# Nanobody designs against 5-formyltetrahydrofolate cyclo-ligase

An arginine on a helix sits at the centre of this site, offering both a positive charge and a long stem to pack against. The target is 5-formyltetrahydrofolate cyclo-ligase from Bacillota, and the binder is a nanobody. All structures and binding changes here come from computation, and none has been measured.

Target sequence: MEKRDFIGKQALRNRYLGYRNSLSAGERKKKSERIWELLKQQEVFQSAQAVLVYMDYRSEVMTTGLVEELLAAGEKKVFAPRVCGMDIRFYEIGSMEDLIVGYQGIREPREDSQKLFSQKEEGEAKCLVLTPGAVFDRERGRMGYGKGFYDRFLAAFPGISSVALAFDCQIAKKIPVEAHDKRPDMIITETGVIGYDE

Starting nanobody: EVQLVESGGGLVQAGGFLRLSCELRGSTLSDYVMAWFRQAPGKEREFVAGMDRYSFYAEFVKGRFTISRDNAKSTVYLQMSSLKPEDTAIYFCARWPIDVDEEDISRYAYWGRGTQVTVSS

The two are predicted to dock like this:
């Protein structure tokens, strides 16, 4: 039974990544900026005092400009991820210079950073994690790149608010999700918001 | 009825070229995802390449293989280059409707019988 699910997930992931890869750089930038505008309108973002944001890679919704805006505004703590073995860990950054080239050429916080994200140390501060993914559906199902990084992160921090950033072309009719897969609280695309109460 | 007929497999030297063909009988290519999978001895069947109006490739074969189609002949091709012994496998053609976003390919898919590709070192 697992082999059937494995083949189907491979096919679906590769197909939807292919759609995302077909976007030109200009289209991706314009759509990413629209997604940032929609994100900033959300109460979950406006009230967040800490934002944990992936650094965009390949054809993902762009986040570098968003991170630069958040850092320049200085109103929220900004955390960026580093791959650590089988997991991701988020570290607070104060500027883009806090990032170095790391895993697969993605800029990451230094491994020896003392600013590791801890929900305990953030106290009562509201925290928001922005997640990537390969394909999503309108029931907020999320399929990652096959490593489980964000599923394990969300399992470790069950009280954290989560918003996935995706392009419309990554929204499938229905995707396979398992009990251990974690649904983001919200998905934002360039044309709208998919939430649990919609 | 709907039938997928692969051809073009065979024995080839490392670094060589092959073109696999998959003829879809009893239907047209429109409104379907057409794909190639492969299965090496003792390994799981794995996605190689697929297309609808866009082509998409597994990470390990991008750059060496090209998927294409000829709608008039209802035929999909896999042009393989720079072949390695690791590419030795049975290659299967598959088809499923574009509007099926579910993971259950085996439920909706039609599969060919496969064609053997053997790459000698």
């Amino acid at each position: 039974m697992e082999k059937r699910d494995f083949i189907g997930k491979q096919a679906l992931r590769n197909r939807y990544l292919g759609y995302r890869n077909s976007l030109s750089a200009g289209e991706r930038k314009k759509k990413s900026e629209r997604i940032w505008e929609l994100l900033k309108q959300q109460e979950v973002f406006q009230s967040a005092q800490a934002v944990l944001v992936y650094m965009d890679y390949r054809s993902e919704v762009m986040t570098t400009g968003l991170v630069e805006e958040l850092l320049a505004a200085g109103e929220k703590k900004v955390f960026a991820p580093r791959v650590c073995g089988m997991d991701i860990r988020f570290y607070e950054i104060g500027s883009m210079e806090d990032l170095i080239v790391g895993y697969q050429g993605i800029r990451e916080p230094r491994e020896d950073s003392q600013k590791l994200f801890s929900q305990k140390e953030e106290g009562e501060a509201k925290c928001l994690v922005l997640t990537p993914g390969a394909v999503f559906d309108r029931e907020r199902g999320r399929m990652g790149y096959g490593k489980g990084f964000y599923d394990r992160f969300l399992a470790a921090f069950p009280g954290i608010s989560s918003v996935a950033l995706a392009f419309d072309c990554q929204i499938a009719k229905k995707i396979p999700v398992e009990a251990h897969d974690k649904r983001p609280d919200m998905i934002i695309t360039e044309t709208g918001v998919i939430g649990y109460d919609e | 009825e709907v039938q997928l007929v692969e051809s073009g497999g065979g024995l080839v030297q490392a670094g060589g070229f092959l073109r696999l063909s998959c003829e879809l009988r009893g239907s047209t290519l429109s409104d379907y995802v057409m794909a190639w999978f492969r299965q090496a001895p003792g390994k799981e069947r794995e996605f190689v390449a697929g297309m609808d109006r866009y082509s998409f490739y597994a990470e390990f074969v991008k750059g060496r293989f090209t998927i294409s189609r000829d709608n008039a002949k209802s035929t999909v091709y896999l042009q393989m280059s720079s072949l390695k012994p690791e590419d030795t496998a049975i290659y299967f053609c598959a088809r499923w409707p574009i509007d099926v976003d579910e993971e259950d390919i085996s439920r909706y898919a039609y599969w060919g019988r496969g064609t053997q590709v053997t790459v000698s070192s």

Numbering is sequential along each chain, with no antibody scheme applied. The target's helix presents Arg15 and Tyr19, flanked by loops around Ile7 and Lys174. Every mutation is in the nanobody, and each design is compared with the baseline, the best design so far.

## 1. Positions 54 and 105

Valine in place of Tyr54, with leucine in place of Ile105, is predicted to improve binding. In CDR2, valine keeps contact with the target's Tyr19 but gives up Ser22, and the binder's Arg53 now packs against Tyr19 too. In CDR3, leucine keeps the target's Gly8 and lets go of Ala11. The binder's Asp101 loses its salt bridge to Arg15, so the contacts do not readily explain the gain. Both mutations enter the baseline.

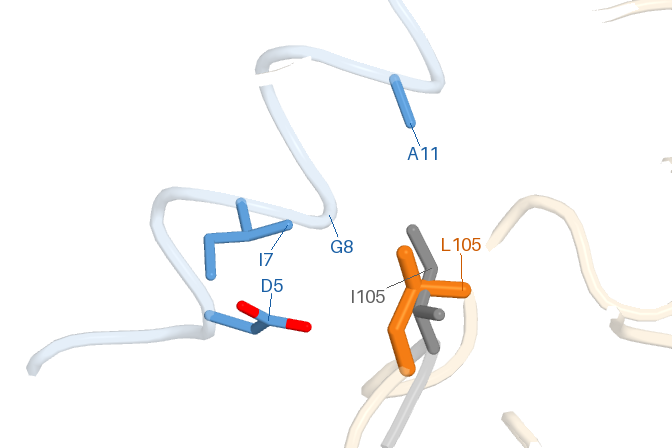
Leucine in place of Ile105 near the target's Ile7, Gly8 and Ala11, with the old side chain gray, the new one orange and target residues blue. Here and below, any dashes link polar atoms that lie close in one sampled model; only those that persist from model to model count as bonds in the text.

## 2. Positions 33 and 56

Tryptophan in place of both Val33 and Phe56 gives a predicted loss. The old contacts persist, while Trp33 adds the target's Ala11 and Trp56 adds Gly18. However, the binder's Phe47 leaves Ala11 and its Arg53 leaves Tyr19. The large rings may be displacing their neighbours along the helix.

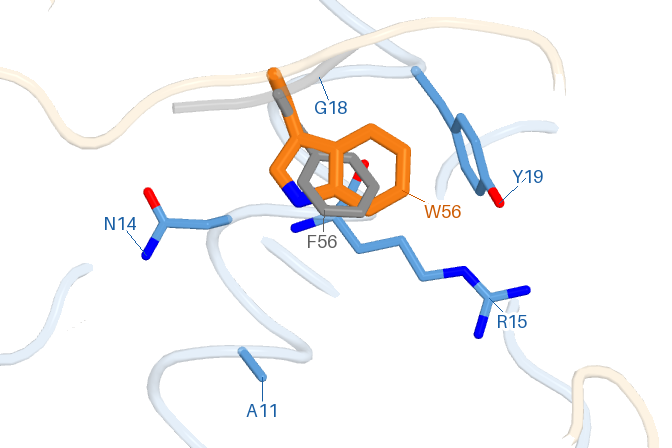
Tryptophan in place of Phe56, with the target's Asn14, Arg15 and Gly18.

## 3. Positions 53 and 105

Tyrosine in place of both Arg53 and Leu105 is expected to hurt. Tyr53 meets the target's Tyr19 as arginine does, and Tyr105 touches Ala11 as well as Gly8. Nothing obvious is lost, so the contacts leave this result unexplained.

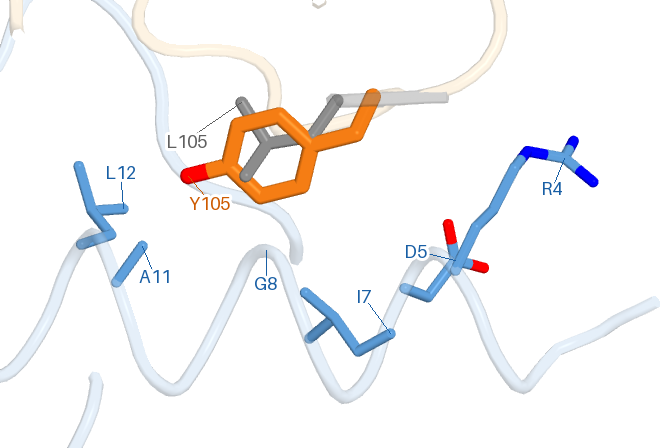
Tyrosine in place of Leu105, with the target's Ile7, Gly8 and Ala11.

## 4. Positions 54 and 101

Phenylalanine in place of Val54 and leucine in place of Asp101 are predicted to impair binding severely. Phe54 reaches the target's Tyr19 and Ser22, like the original tyrosine, and the binder's Arg53 comes off Tyr19. Position 101 only grazes the target's Lys173 and Lys174 either way, but leucine removes a negative charge near them. Either crowding in CDR2 or the missing charge could be responsible.

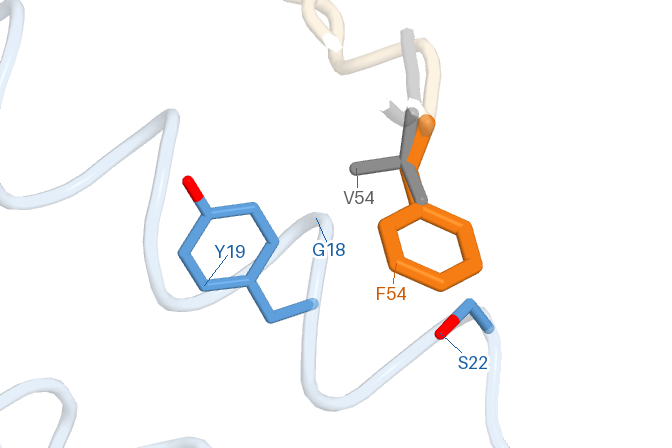
Phenylalanine in place of Val54, with the target's Gly18, Tyr19 and Ser22.

## 5. Positions 96 and 97

With phenylalanine in place of Trp96 and aspartate in place of Pro97, the predicted loss is large. Tryptophan rests against the target's Ala11, whereas the smaller ring finds no stable partner. Position 97 makes no lasting contact in either form, though proline may help hold CDR3 in shape.

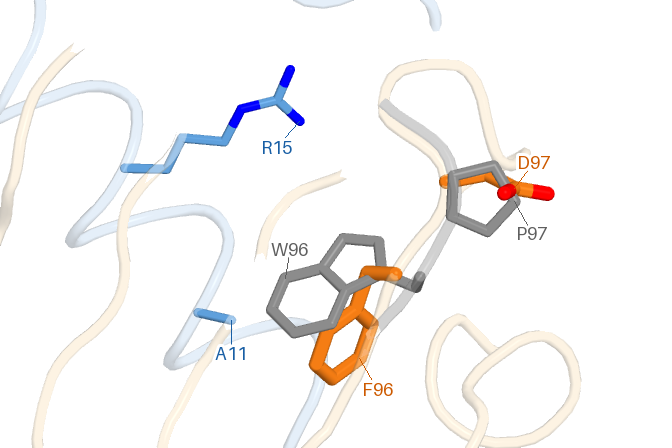
Phenylalanine in place of Trp96 and aspartate in place of Pro97, with the target's Ala11 and Arg15.

## 6. Positions 103 and 106

Serine in place of Glu103, together with aspartate in place of Ser106, is predicted to be helpful. Neither old residue holds a stable contact in the baseline. Ser103 now forms a backbone-to-backbone hydrogen bond with the target's Lys174 and packs against Ile175 and Pro176. Asp106 lies against the target's Phe6 and hydrogen-bonds to the backbone of Ile7, a role suited to a short carboxylate.

Elsewhere, the binder's Arg45 gains a salt bridge to Asp5, Trp96 meets Ile7, and Glu102 hydrogen-bonds to Tyr16, although Phe47 loses its backbone bond to Gln10. CDR3 appears to settle against both target loops. Both mutations are carried forward.

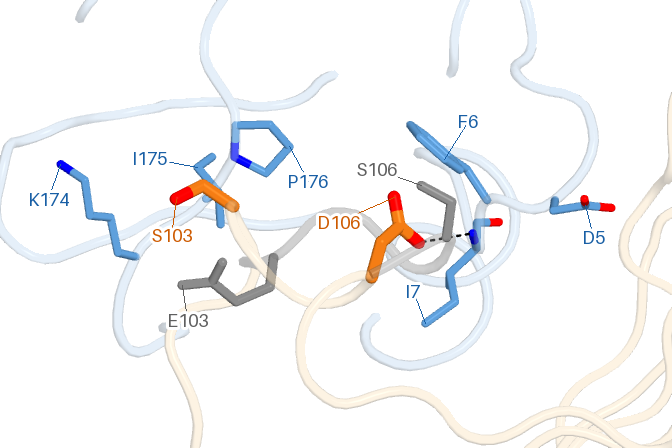
Serine in place of Glu103 and aspartate in place of Ser106, with the target's Phe6, Ile7, Lys174, Ile175 and Pro176.

## 7. Positions 58 and 102

Isoleucine in place of Ala58 and serine in place of Glu102 are predicted to be harmful. Position 58 stays at the fringe, near the target's Asn14. Glu102 forms a salt bridge with the target's Arg15 and hydrogen bonds with Tyr16 and the Lys174 backbone, while serine bonds instead to the backbone of Gly8 and Leu12. The nanobody shifts, and its Ser103 loses the bond to Lys174. The cost cannot be assigned to either mutation alone.

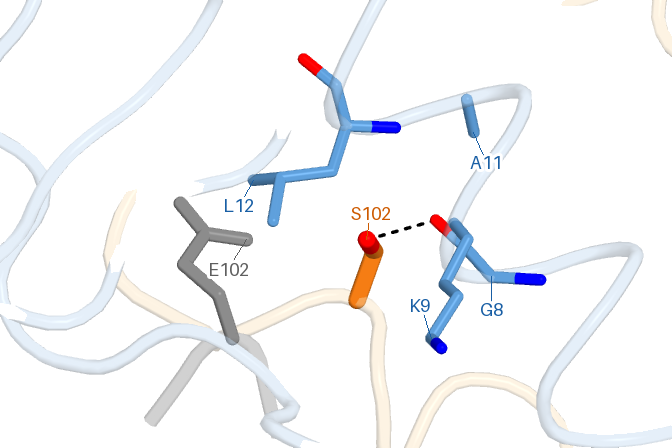
Serine in place of Glu102, with the target's Gly8, Ala11 and Leu12.

## 8. Positions 53 and 56

Leucine in place of both Arg53 and Phe56 is expected to hurt badly. In the baseline, Arg53 lies against the target's Tyr19, and Phe56 covers Asn14 and Arg15. The variant cannot be placed reliably on the target, so its contacts are unknown. Leucine lacks the flat faces that may suit these partners.

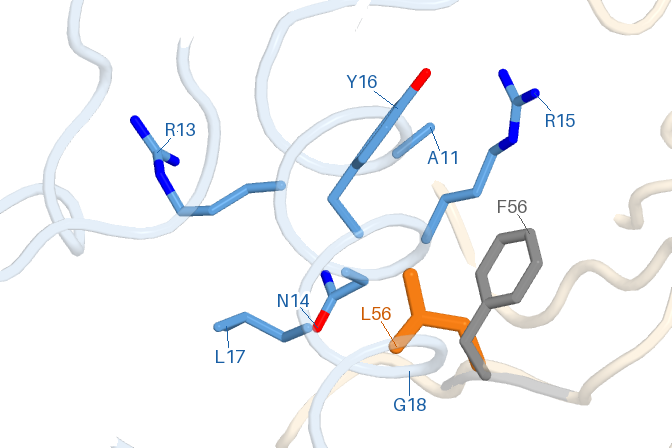
Leucine in place of Phe56, overlaid on the baseline near the target's Asn14, Arg15 and Gly18.

## 9. Positions 53 and 56

Leucine in place of Arg53, now with methionine in place of Phe56, brings a large predicted loss. Again no dependable binding arrangement emerges. A more flexible side chain facing the target's Asn14 and Arg15 offers no rescue, but the shared Leu53 could account for both results.

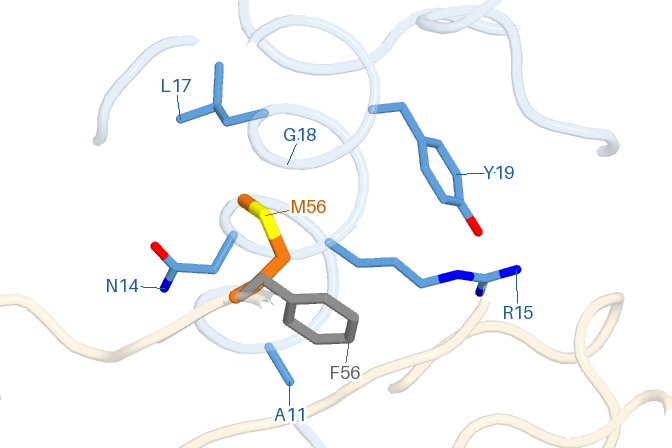
Methionine in place of Phe56, overlaid on the baseline near the target's Asn14, Arg15 and Tyr19.

## 10. Positions 52 and 58

Asparagine in place of Asp52 and glutamine in place of Ala58 are predicted to be very harmful. Asp52 forms a salt bridge with the target's Arg15 and a hydrogen bond with Tyr19, while Ala58 only brushes Gln10 and Asn14. The variant's placement is uncertain. Asparagine keeps aspartate's size without its charge, which makes the salt bridge a plausible cause.

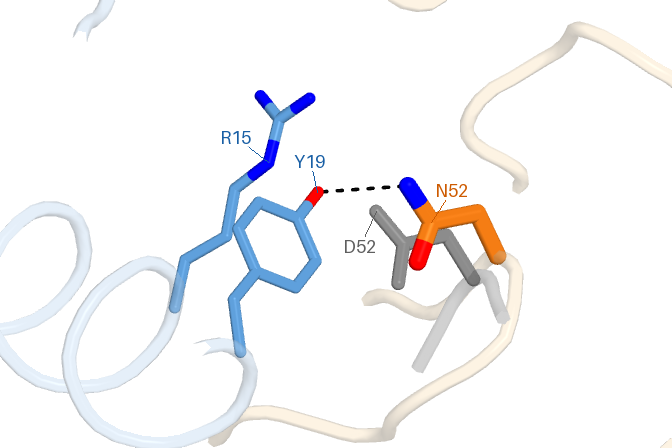
Asparagine in place of Asp52, with the target's Arg15 and Tyr19.

## 11. Positions 52 and 109

Leucine in place of Asp52, paired with valine in place of Ala109, is predicted to impair binding sharply. This variant also has no reliable placement. Leucine can supply neither the charge for the target's Arg15 nor the hydrogen bond for Tyr19. Valine may also crowd the target's Ile7, which alanine already touches.

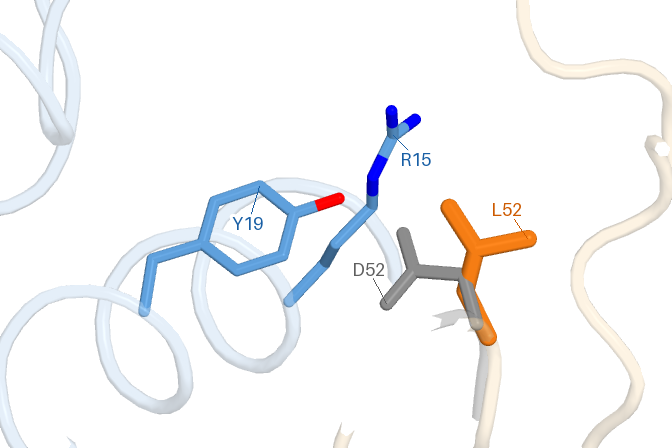
Leucine in place of Asp52, with the target's Arg15 and Tyr19.

## 12. Positions 53 and 106

A predicted loss follows from methionine in place of Arg53 and tyrosine in place of Asp106. Methionine does not hold the target's Tyr19. Tyrosine packs against the target's Arg4, abandoning Phe6 and the Ile7 backbone, and the binder's Arg45 loses its salt bridge to Asp5. Both ends of the interface seem to loosen.

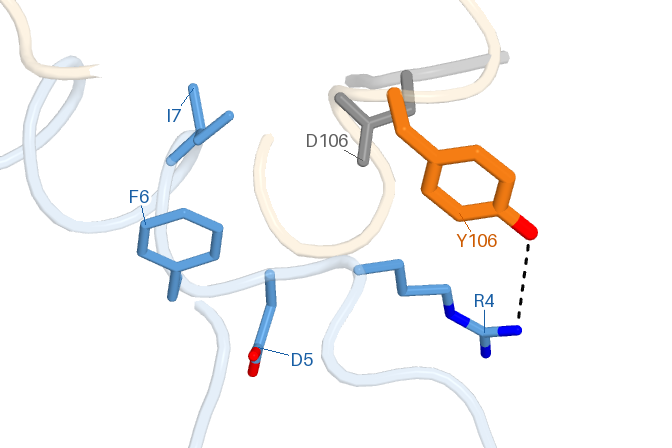
Tyrosine in place of Asp106, with the target's Arg4, Asp5, Phe6 and Ile7.

## 13. Positions 96 and 106

Glutamine in place of Trp96 and leucine in place of Asp106 are expected to hurt considerably. Glutamine loses tryptophan's contact with the target's Ile7. Leucine touches Ile7 and Gly8, but its side chain cannot hydrogen-bond. The binder's Glu44 gains a salt bridge to Lys3, apparently a poor trade for those lost from Asp52 to Arg15 and from Arg45 to Asp5.

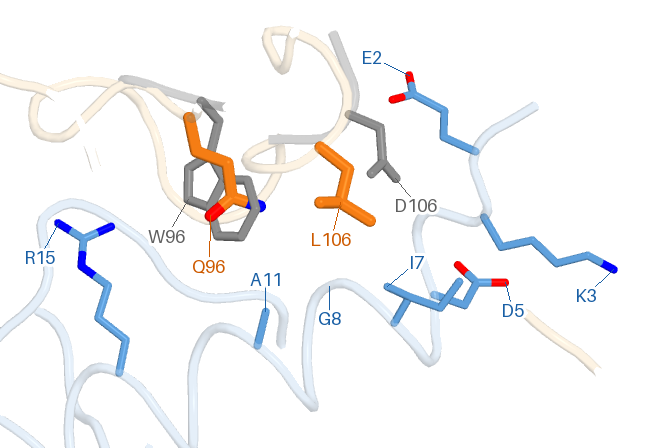
Glutamine in place of Trp96 and leucine in place of Asp106, with the target's Asp5, Ile7, Gly8 and Arg15.

## 14. Positions 98 and 99

Threonine in place of Ile98, with glutamate in place of Asp99, is predicted to impair binding. Ile98 hydrogen-bonds through its backbone to the target's Arg15, which Thr98 only grazes. Glu99 loses aspartate's faint contact with the target's Lys173. Since threonine offers the same backbone atoms, the mutations probably alter how the loop sits.

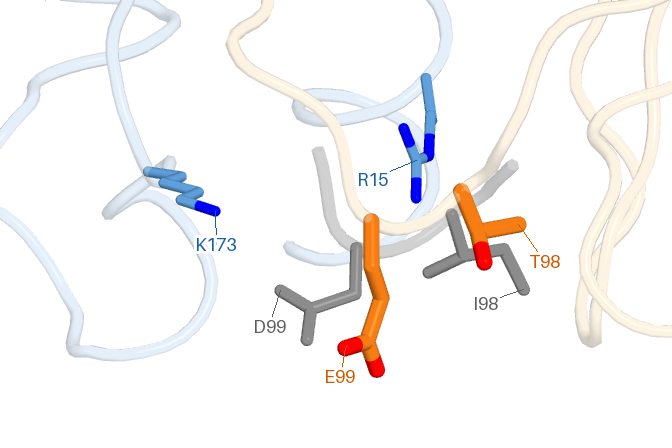
Threonine in place of Ile98 and glutamate in place of Asp99, with the target's Arg15 and Lys173.

## 15. Positions 102 and 106

Threonine in place of Glu102 and glycine in place of Asp106 are predicted to be harmless, with no clear gain. Thr102 gives up the bonds to the target's Arg15, Tyr16 and Lys174, and Gly106 makes no lasting contact. The nanobody shifts, its Phe47 regaining the backbone bond to Gln10 and its Leu105 meeting Gly8. This arrangement may compensate, suggesting that neither acidic residue is indispensable. The baseline stays.

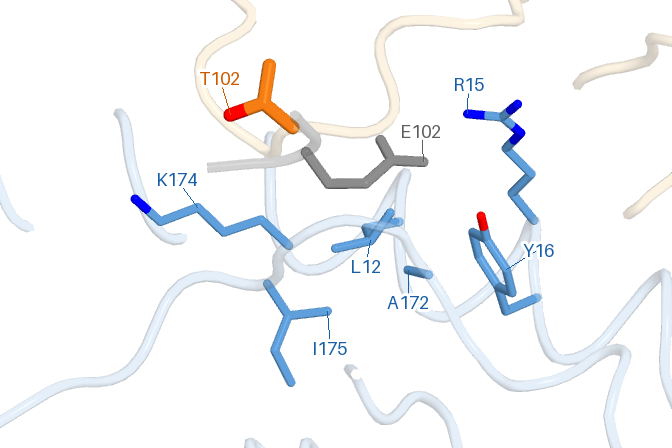
Threonine in place of Glu102, with the target's Arg15, Tyr16 and Lys174.

## What the target wants

Design 6 is the best overall, carrying Val54, Ser103, Leu105 and Asp106. Its modelled interface is confident, and it is predicted to bind far better than the starting nanobody.

Final nanobody: EVQLVESGGGLVQAGGFLRLSCELRGSTLSDYVMAWFRQAPGKEREFVAGMDRVSFYAEFVKGRFTISRDNAKSTVYLQMSSLKPEDTAIYFCARWPIDVDESDLDRYAYWGRGTQVTVSS

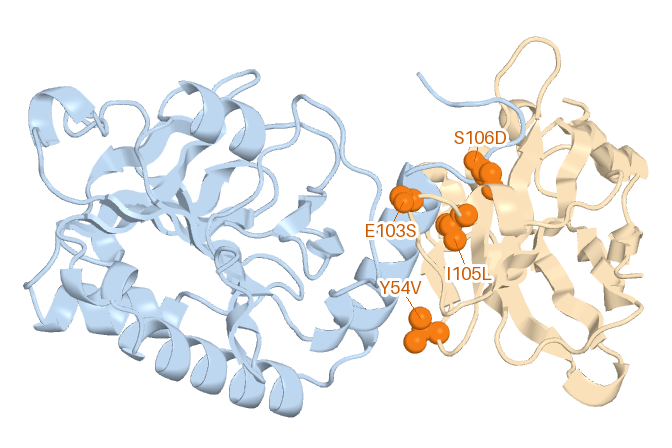
The final complex, with the target pale blue, the nanobody pale orange and the side chains that differ from the start as orange spheres.

Because mutations come in pairs, preferences at single positions are inferences. Along the helix, the predictions favor a negative charge at binder position 52, facing the target's Arg15 and Tyr19. Around it they favor Arg53, a compact Val54, the ring of Phe56, and Ile98 with its backbone bonded to Arg15.

Toward the target's Ile7, they favor the large ring of Trp96, beside Pro97, and a small side chain at 106. Aspartate there bonds to the target's backbone, though glycine is tolerated alongside Thr102. Toward the target's Lys174, they favor a short Ser103 and an acidic Asp101, while Glu102 makes many contacts but appears replaceable in some settings.

The predictions argue against neutralizing Asp52, replacing Arg53 or Trp96, and adding bulk at binder positions 33, 54, 56, 58 or 106. On this surface, a side chain that touches more of the target often comes with weaker predicted binding.